The target was a flavin reductase like domain-containing protein from Alphaproteobacteria: MGTFATGVCVVCARNAYGEAIGMTVNSFSSVSLDPPLVLVCLGEESPRAQAIINAGKFSISMLGETQLGISNHFALPGQGLAGEGMLKDGQSTTPIVPNAASVVECEVETQYPGGDHVILIGRVTHLETNVDVGPLIYYRGAYRKLNGEV

The starting design was a helical minibinder of 67 residues: GNIKFESDDEEELVEEVKEELKEMGIEASEEEVREVVKFILDLSKEYGVSKETAFEAAITAYQSMSQ

Folding the sequences together gives this model.
Amino acid sequence: MGTFATGVCVVCARNAYGEAIGMTVNSFSSVSLDPPLVLVCLGEESPRAQAIINAGKFSISMLGETQLGISNHFALPGQGLAGEGMLKDGQSTTPIVPNAASVVECEVETQYPGGDHVILIGRVTHLETNVDVGPLIYYRGAYRKLNGEV
Amino acid sequence: GNIKFESDDEEELVEEVKEELKEMGIEASEEEVREVVKFILDLSKEYGVSKETAFEAAITAYQSMSQ
């Protein structure tokens, strides 16, 4: 049920073979400001989830309103390998989505069980925001964009 | 809001979380409630995150797991 509006994010990491991978998720949550902690939920069945955890570092790119194609790419099942030009190195050399609305880069802090998901806690090491990019929104089962201030 | 969790005891916190979920109209199994409680206690003890903030993060995580 998609009655809760969320951003759309891609969690990125470098796998054991040095390849950039991504995994589309609905959103992430801030857990703490000091220390700066966030969480994401990854499906346990996904080989990408294990690769991200084992990398020890990951990024979260909050997609911009024109980046539906990137969202769809990393939502497909499989290993989540980036297509040409889809990802670039961030400050920590962790892959990020270029021109996203915002990006956080994290070190893996810990994880918690969440049923058929794992709750991954990241400690934020870098944050970048593109103020000119409106966010891609997921609401009522569809991708949407923001429509003005209220 | 008025979400408040007073106890550091696991069993007492389980009851507090159950009551809050009920007021929010959220159904959760005994096991799910206990996982939330362990998450709250660990974040509070390890990182100094308030129990209320940890609870809100857990709810967000559970909602993002929904289809």
């Amino acid at each position: 049920m998609g009655t809760f509006a969320t951003g759309v994010c891609v969690v990125c990491a470098r796998n054991a073979y040095g390849e950039a991978i991504g995994m589309t998720v609905n959103s992430f949550s801030s857990v703490s400001l000091d220390p700066p902690l966030v969480l994401v939920c990854l499906g346990e069945e996904s080989p990408r989830a294990q690769a991200i955890i084992n990398a020890g570092k990951f990024s979260i790119s909050m997609l911009g309103e024109t980046q539906l194609g990137i969202s769809n790419h990393f939502a497909l099942p499989g290993q989540g390998l980036a297509g040409e030009g889809m990802l670039k190195d961030g400050q920590s050399t962790t892959p990020i989505v270029p021109n996203a609305a915002s990006v956080v880069e994290c070190e893996v802090e810990t994880q918690y069980p969440g049923g058929d998901h794992v709750i991954l806690i990241g400690r934020v090491t870098h944050l970048e925001t593109n103020v000119d990019v409106g966010p891609l929104i997921y609401y009522r089962g569809a991708y949407r964009k923001l429509n003005g201030e209220v | 809001g008025n979400i408040k969790f007073e106890s550091d005891d696991e069993e007492e916190l389980v009851e507090e979380v159950k009551e809050e979920l009920k007021e929010m109209g959220i159904e959760a199994s005994e096991e799910e409630v206990r996982e939330v409680v362990k998450f709250i206690l660990d974040l509070s003890k390890e990182y100094g995150v308030s129990k209320e903030t940890a609870f809100e993060a857990a709810i967000t995580a559970y909602q993002s797991m929904s289809q």

The site lay mostly on the target's strands, including the stretches from Phe28 to Ser32 and Glu109 to Gly114, and extended to nearby loops and the N-terminus. All structures and effects described here were computed from models of the interface, not measured. The starting design could not be placed on the target with confidence. Each mutant was built from, and compared with, the best design so far, called the working design.

The first mutant changed glutamate 35 to aspartate in helix 2, and threonine 53 to arginine and serine 64 to alanine in helix 3. It was strongly favored by the calculation and became the working design. The binder now had a defined pose, with Arg53 hydrogen bonded to the target's Ser29 and Ser30 backbone. Ala64 rested against the target's Ser27, and Asp35 grazed its Pro113. Because the three substitutions arrived together, none could take sole credit.

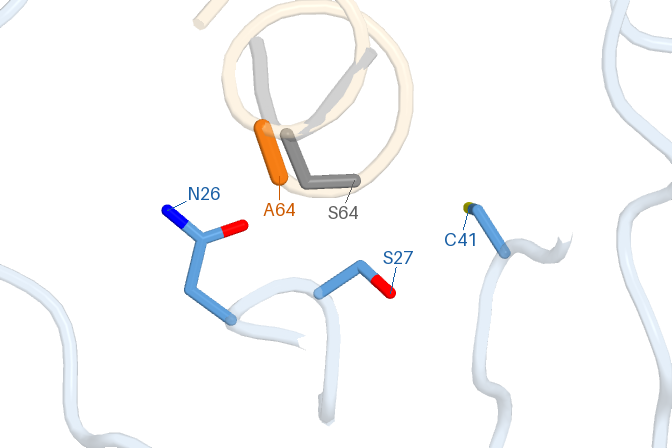
Serine 64 to alanine near the target's Asn26, Ser27 and Cys41, with the old side chain in gray, the new one in orange and target residues in blue. The close-ups each come from a single predicted structure, whose polar contacts are dashed; a bond that most other predictions lack is treated as absent in the text.

Changing aspartate 35 to alanine and arginine 53 to tyrosine was predicted to destabilize the complex greatly. No reliable pose remained. A rigid tyrosine may have been unable to reproduce the flexible arginine's hydrogen bonds to the target's serines, though the loss of Asp35 could also have mattered.

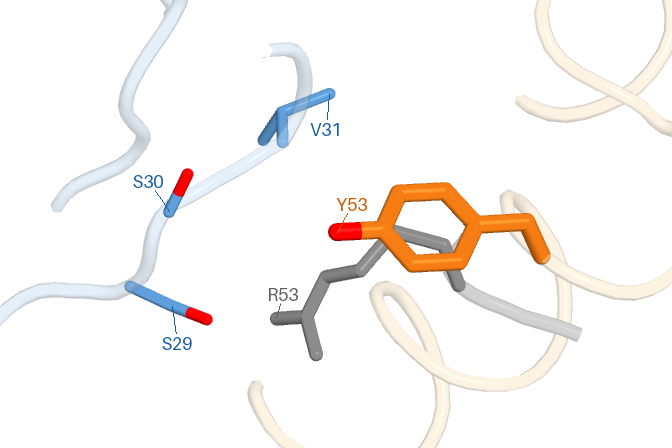
Arginine 53 to tyrosine beside the target's Ser29, Ser30 and Val31.

The next mutant changed leucine 43 to aspartate, tyrosine 47 to serine and arginine 53 to asparagine, and the calculation strongly disfavored it. Leu43 had lain against the target's Tyr112, while Tyr47 had covered its Pro35, Leu37 and Glu109 and hydrogen bonded to that glutamate. Short polar replacements probably could not supply this nonpolar surface or the arginine's reach, and the binder's placement became uncertain.

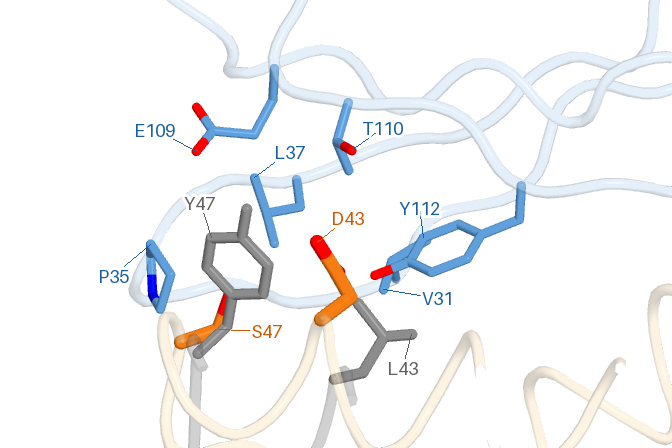
Tyrosine 47 to serine and leucine 43 to aspartate, laid onto the earlier pose near the target's Pro35, Leu37, Glu109 and Tyr112.

A large destabilization was predicted for leucine 43 to histidine, arginine 53 to lysine and methionine 65 to arginine, made together. Met65 had nestled among the target's Cys41, Gly114, His117 and Ile119, a setting likely to suit a neutral side chain better than a charged one. With Leu43 and Arg53 also replaced and no dependable pose, the cause could not be singled out.

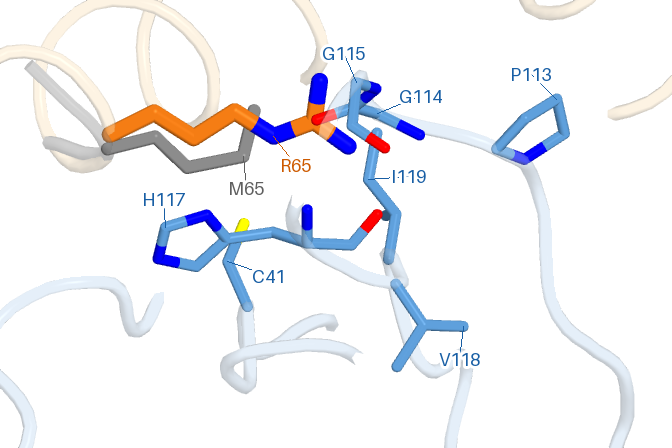
Methionine 65 to arginine, laid onto the earlier pose near the target's Cys41, Gly114, His117 and Ile119.

Arginine 53 to lysine, paired with threonine 60 to isoleucine, was disfavored. Lys53 kept the hydrogen bond to the target's Ser30 backbone and leaned on its Val31, but missed the bond to its Ser29. Ile60, like the threonine, only brushed that serine, and Met65 lost the target's Ile119. Lysine retained the charge but may have been a poorer match for the site than arginine's broad, branched tip.

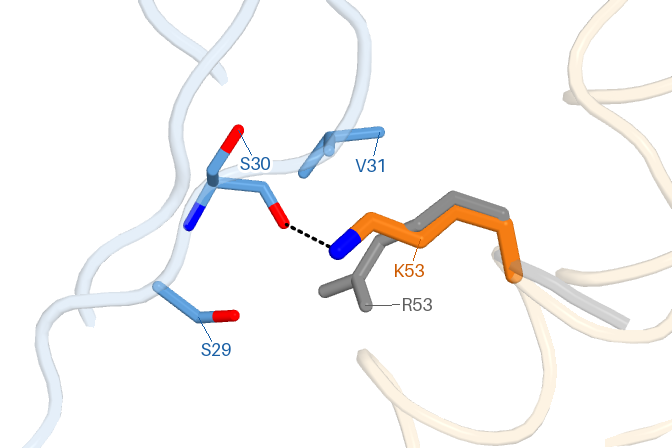
Arginine 53 to lysine beside the target's Ser29, Ser30 and Val31.

Aspartate 42 to asparagine, glutamine 63 to asparagine and glutamine 67 to serine were together heavily disfavored, leaving the pose unresolved. Asp42 had touched and hydrogen bonded to the target's Tyr112. Gln63 had rested on the target's Phe4, while the terminal Gln67 had bonded to the backbone of that phenylalanine and to the target's Asn26. Even these mild substitutions removed a charge and shortened two side chains, which may have put those partners out of reach.

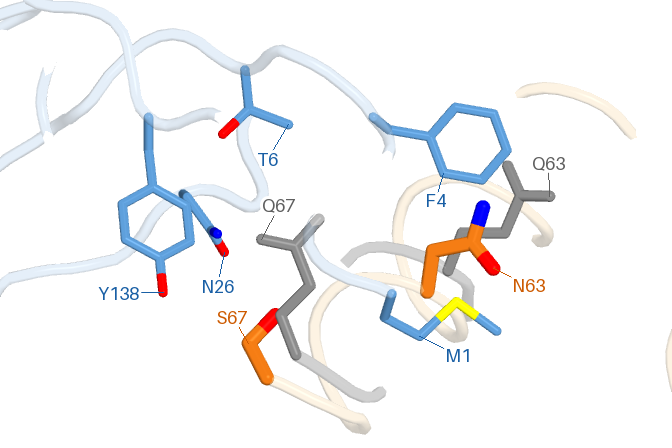
Glutamine 67 to serine and glutamine 63 to asparagine near the target's Phe4, Thr6 and Asn26.

Tyrosine 62 to leucine, in helix 3, was predicted to destabilize the complex. The tyrosine had only skimmed the target's Pro113, Gly114 and Ile119, and the leucine made no lasting contact. The binder's Phe39 gained the target's Leu39 and Ile119, while Met65 lost Ile119. The ring may therefore have helped position its neighbors.

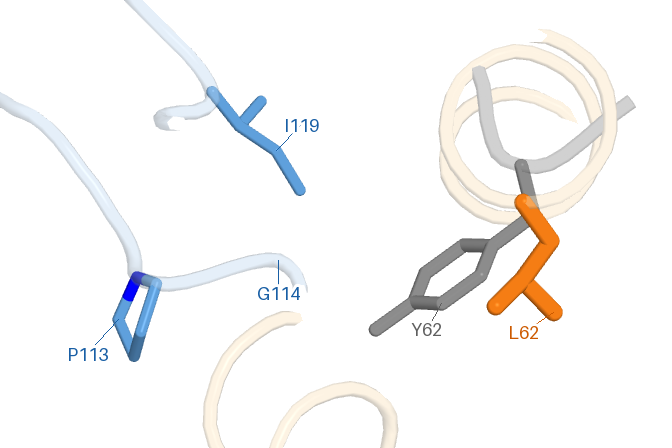
Tyrosine 62 to leucine near the target's Pro113, Gly114 and Ile119.

For phenylalanine 39 to threonine, the calculation predicted a severe destabilization. The binder's ring had pressed against the target's Tyr112, and without it no clear pose emerged. This single substitution suggested that the position needed a large nonpolar surface, which a small, partly polar threonine could not offer.

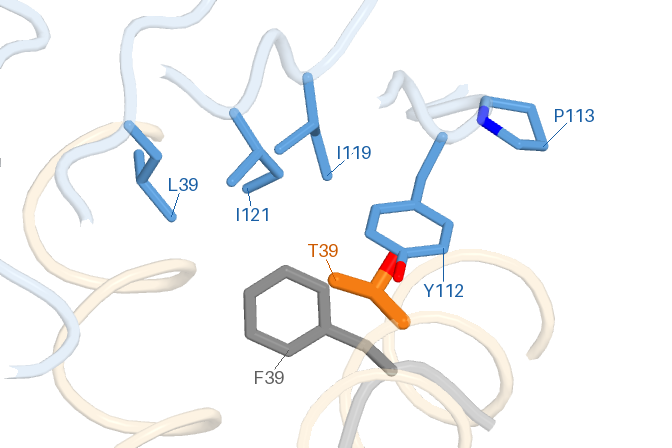
Phenylalanine 39 to threonine near the target's Leu39, Tyr112 and Ile119.

Serine 66 to tryptophan, at the end of helix 3, was strongly disfavored. Neither side chain held a persistent contact with the target, so the contacts did not explain this result.

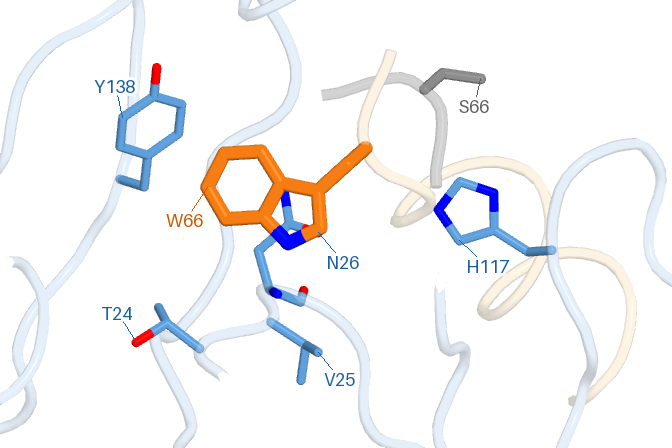
Serine 66 to tryptophan, with the old binder laid onto the new pose, near the target's Asn26, His117 and Tyr138.

The mutant combining phenylalanine 39 to leucine with tyrosine 47 to lysine was predicted to be far less stable in the complex. The new leucine still met the target's Tyr112, and Tyr62 gained its Ile119. Lys47 formed a salt bridge with the target's Glu109 and touched its Thr110, but abandoned its Pro35 and Leu37. An ion pair probably did not repay the lost nonpolar cover, although the smaller residue at 39 may have contributed.

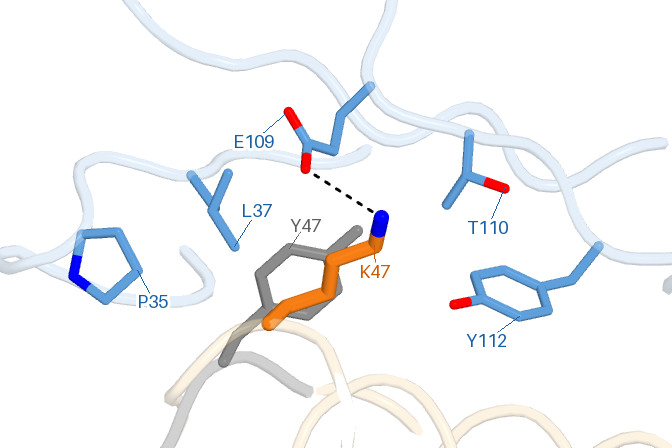
Tyrosine 47 to lysine near the target's Pro35, Leu37, Glu109 and Thr110.

The calculation disfavored glutamine 63 to tyrosine by a wide margin. Although an aromatic ring might seem a natural partner for the target's Phe4, the tyrosine made less contact with it than the glutamine had. Met65 also lost the target's Ile119, and Gln67 lost its bond to the target's Asn26, suggesting that the ring disturbed the seating of the helix end.

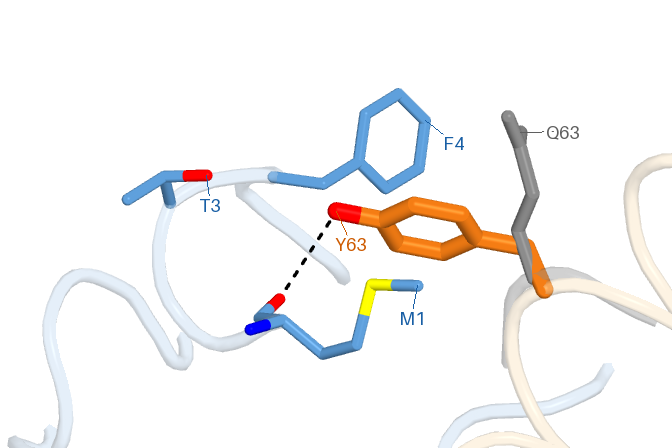
Glutamine 63 to tyrosine beside the target's Met1, Thr3 and Phe4.

Tyrosine 62 to glutamate, glutamine 63 to asparagine and glutamine 67 to arginine were jointly predicted to cause a large loss of stability. The binder had no trustworthy placement. The substitutions put a charge near the target's Ile119 and altered both glutamines that had held its Phe4, and any of these could have been responsible.

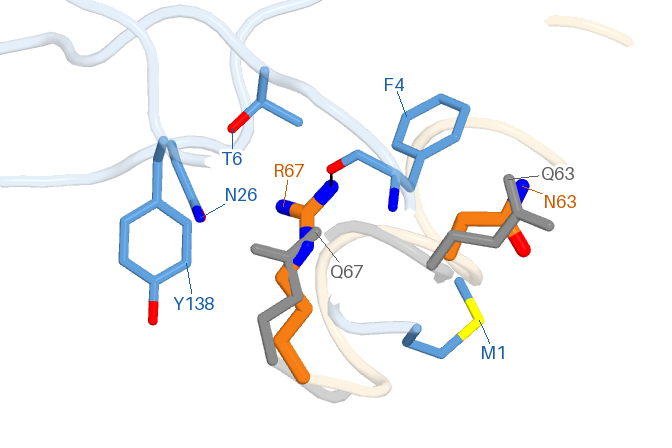
Glutamine 67 to arginine and glutamine 63 to asparagine near the target's Phe4, Asn26 and Tyr138.

Glutamate 32 to tyrosine, in helix 2, was predicted to stabilize the complex and was carried forward. The glutamate had made no sustained contact, whereas the tyrosine lay over the target's Gly114 and Gly115. Glycines leave their backbone exposed, offering a plausible surface for a flat ring. The binder's Glu31 also reached Gly115, and Asp35 met Gly114 and hydrogen bonded to the Gly115 backbone. These gains apparently outweighed losses in helix 3, where Ala64 left the target's Ser27 and Met65 left its Gly114 and Ile119.

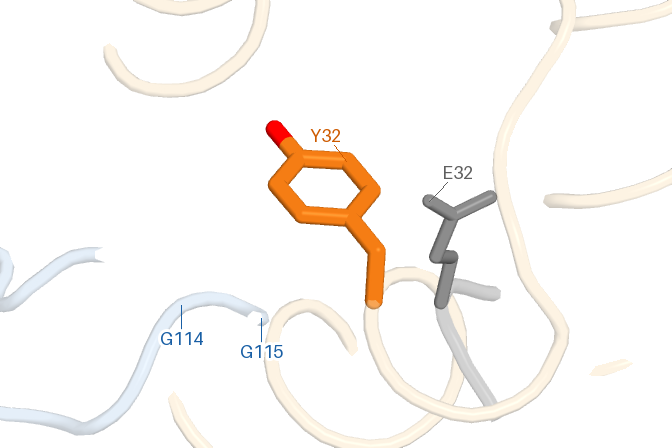
Glutamate 32 to tyrosine beside the target's Gly114 and Gly115.

Alanine 64 to glutamine with glutamine 67 to glutamate was sharply disfavored. Gln64 kept the alanine's backbone hydrogen bond to the target's Asn26, but its packing moved from that residue to the target's Thr6. Gln67 had touched the target's Gly2 and Tyr138 and bonded to its Phe4 backbone, whereas Glu67 held none of these. Glutamate lacks the amide's hydrogen bond donor, which may explain part of the loss. Elsewhere Arg53 gained a contact, but Tyr47, Ala57 and Thr60 of the binder all gave up packing.

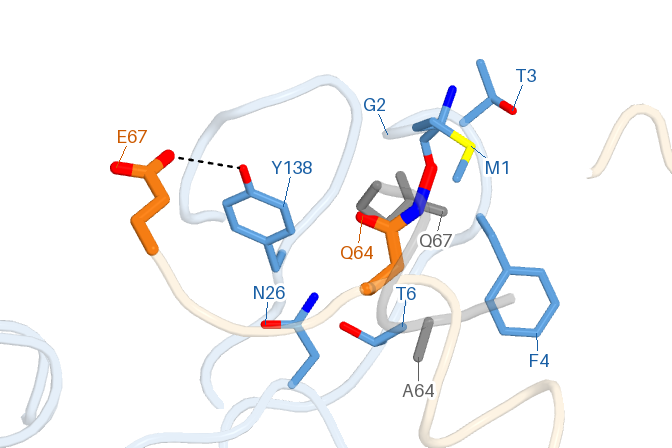
Alanine 64 to glutamine and glutamine 67 to glutamate near the target's Gly2, Phe4, Thr6, Asn26 and Tyr138.

Changing tyrosine 32 to phenylalanine and tyrosine 47 to arginine was predicted to destabilize the complex substantially. Phe32 did not stay on the target's Gly114 and Gly115, and the binder's Glu31 and Asp35 lost packing there too. Arg47 behaved like the earlier lysine, pairing with the target's Glu109 while leaving its Pro35 and Leu37. Both patches changed, so the penalty could not be assigned to either alone.

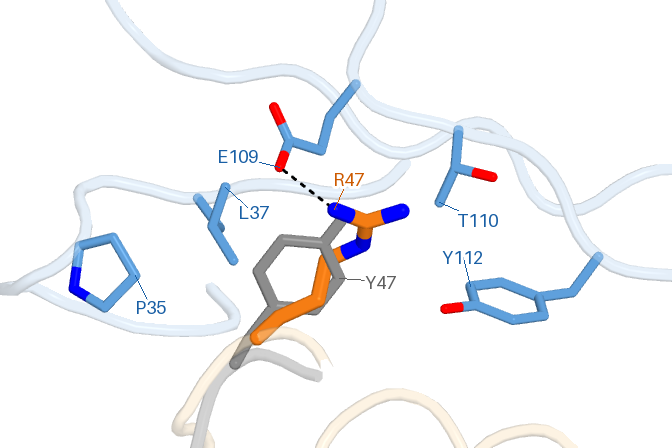
Tyrosine 47 to arginine near the target's Pro35, Leu37, Glu109 and Thr110.

Glutamate 31 to lysine and glutamate 46 to arginine, both in helix 2, were favored by the calculation and entered the working design. Lys31 kept the contact with the target's Gly115 and added a hydrogen bond to its backbone, as an amine can do with a carbonyl. Arg46 lightly touched the target's Tyr112, where the glutamate had made no regular contact. The new bond and the more positive charge were both plausible contributors.

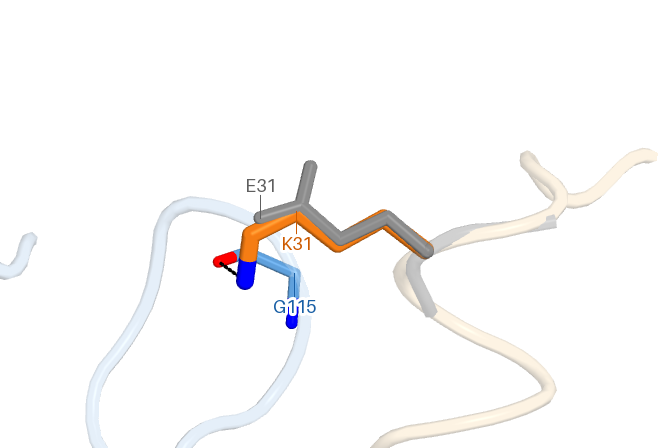
Glutamate 31 to lysine beside the target's Gly115.

Tyrosine 47 to phenylalanine with alanine 58 to lysine was strongly disfavored. Phe47 preserved the packing on the target's Pro35, Leu37 and Glu109 but had no hydroxyl to bond to the glutamate. Ala58 had just reached the target's Leu39, whereas Lys58 pressed on its Ile119. Meanwhile, Lys31 lost its hold on the target's Gly115 and Tyr32 slipped off its Gly114. The missing hydroxyl or the bulky, charged lysine could have been the cause.

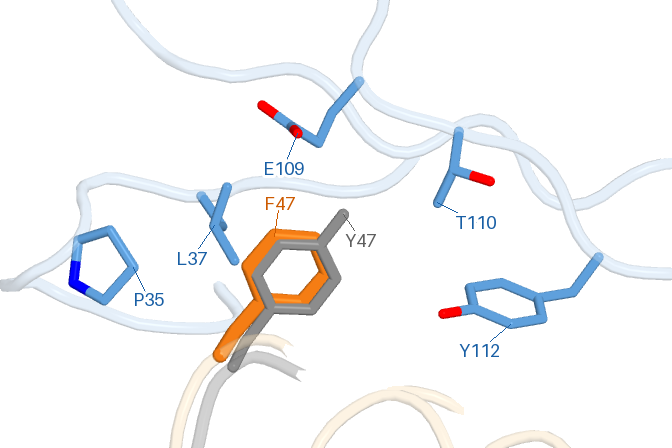
Tyrosine 47 to phenylalanine near the target's Pro35, Leu37 and Glu109.

A major destabilization was predicted when aspartate 35 to glutamate accompanied phenylalanine 39 to histidine. No convincing pose was found. Asp35 had fitted against the target's Pro113 and Gly114 and bonded to its Gly115 backbone, a geometry that a longer side chain might upset. Phe39 had spanned the target's Tyr112 and Ile119, and histidine, though aromatic, may have been too polar for that role.

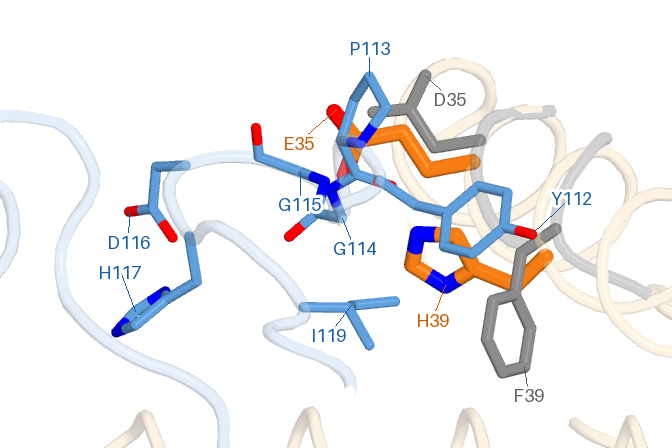
Phenylalanine 39 to histidine and aspartate 35 to glutamate, laid onto the earlier pose near the target's Tyr112, Pro113, Gly115 and Ile119.

Alanine 57 to asparagine, in helix 3, was heavily disfavored by the calculation. The alanine had packed against the target's Val31 and bonded through its backbone to the target's Ser29. Asn57 contacted both and added the target's Leu39 and a bond to its Ser30 backbone. However, the binder's Val49, Thr60 and Gln67 lost the target's Val31, Ser29 and Gly2, respectively. The larger side chain probably gained local contacts at the expense of the wider fit.

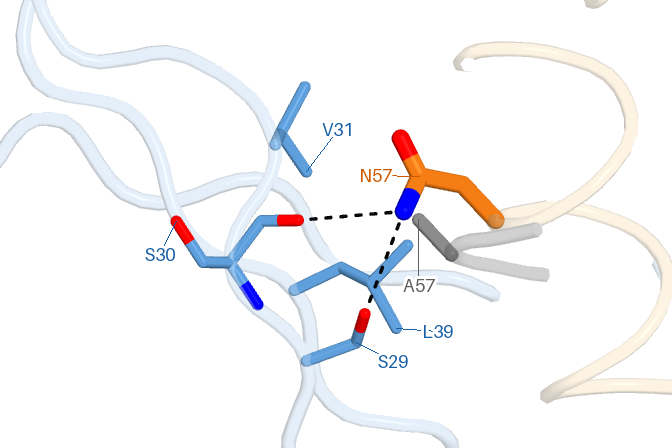
Alanine 57 to asparagine among the target's Ser29, Ser30, Val31 and Leu39.

The best design overall carried Lys31, Tyr32, Asp35, Arg46, Arg53 and Ala64 in place of the starting residues. It was strongly favored over the start and had a confidently predicted interface.

Its sequence was: GNIKFESDDEEELVEEVKEELKEMGIEASEKYVRDVVKFILDLSKRYGVSKERAFEAAITAYQAMSQ

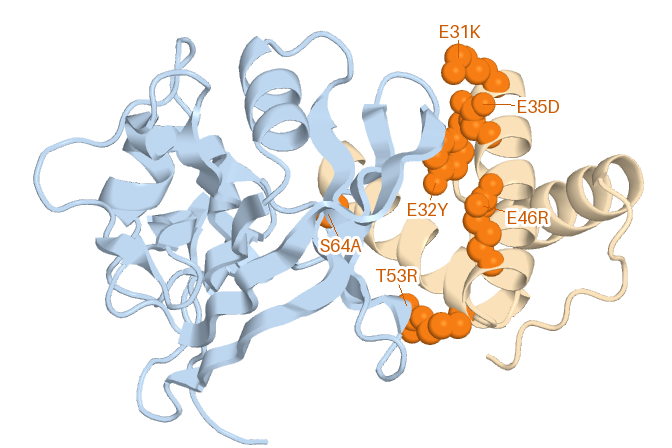
The final complex, with the target in pale blue, the binder in pale orange and side chains differing from the start as orange spheres.

Along helix 2, the predictions favored Lys31, Tyr32 and Asp35, supplying a flat ring and hydrogen bonding groups for the target's exposed backbone around Gly114 and Gly115. They favored a large nonpolar ring at 39 against the target's Tyr112 and Ile119, with Asp42 and Leu43 also meeting that tyrosine. At 47 they favored tyrosine, which both covered the target's Pro35 and Leu37 and bonded to its Glu109.

Along helix 3, the favored design used a long hydrogen bond donor, Arg53, for the target's Ser30 backbone. Small alanines at 57, 61 and 64 lay close to the target's stretch from Asn26 to Val31. Neutral Met65 sat against the target's Cys41 and His117, Tyr62 was preferred to leucine, and glutamines at 63 and 67 met the target's N-terminus.

The predictions argued against threonine at 39, asparagine at 57, tyrosine at 63 and tryptophan at 66. Less directly, since these came with other substitutions, they discouraged trading Tyr47 for a salt bridge or placing charges at 43, 58 and 65. An added contact was no sure gain in predicted stability when packing elsewhere was lost.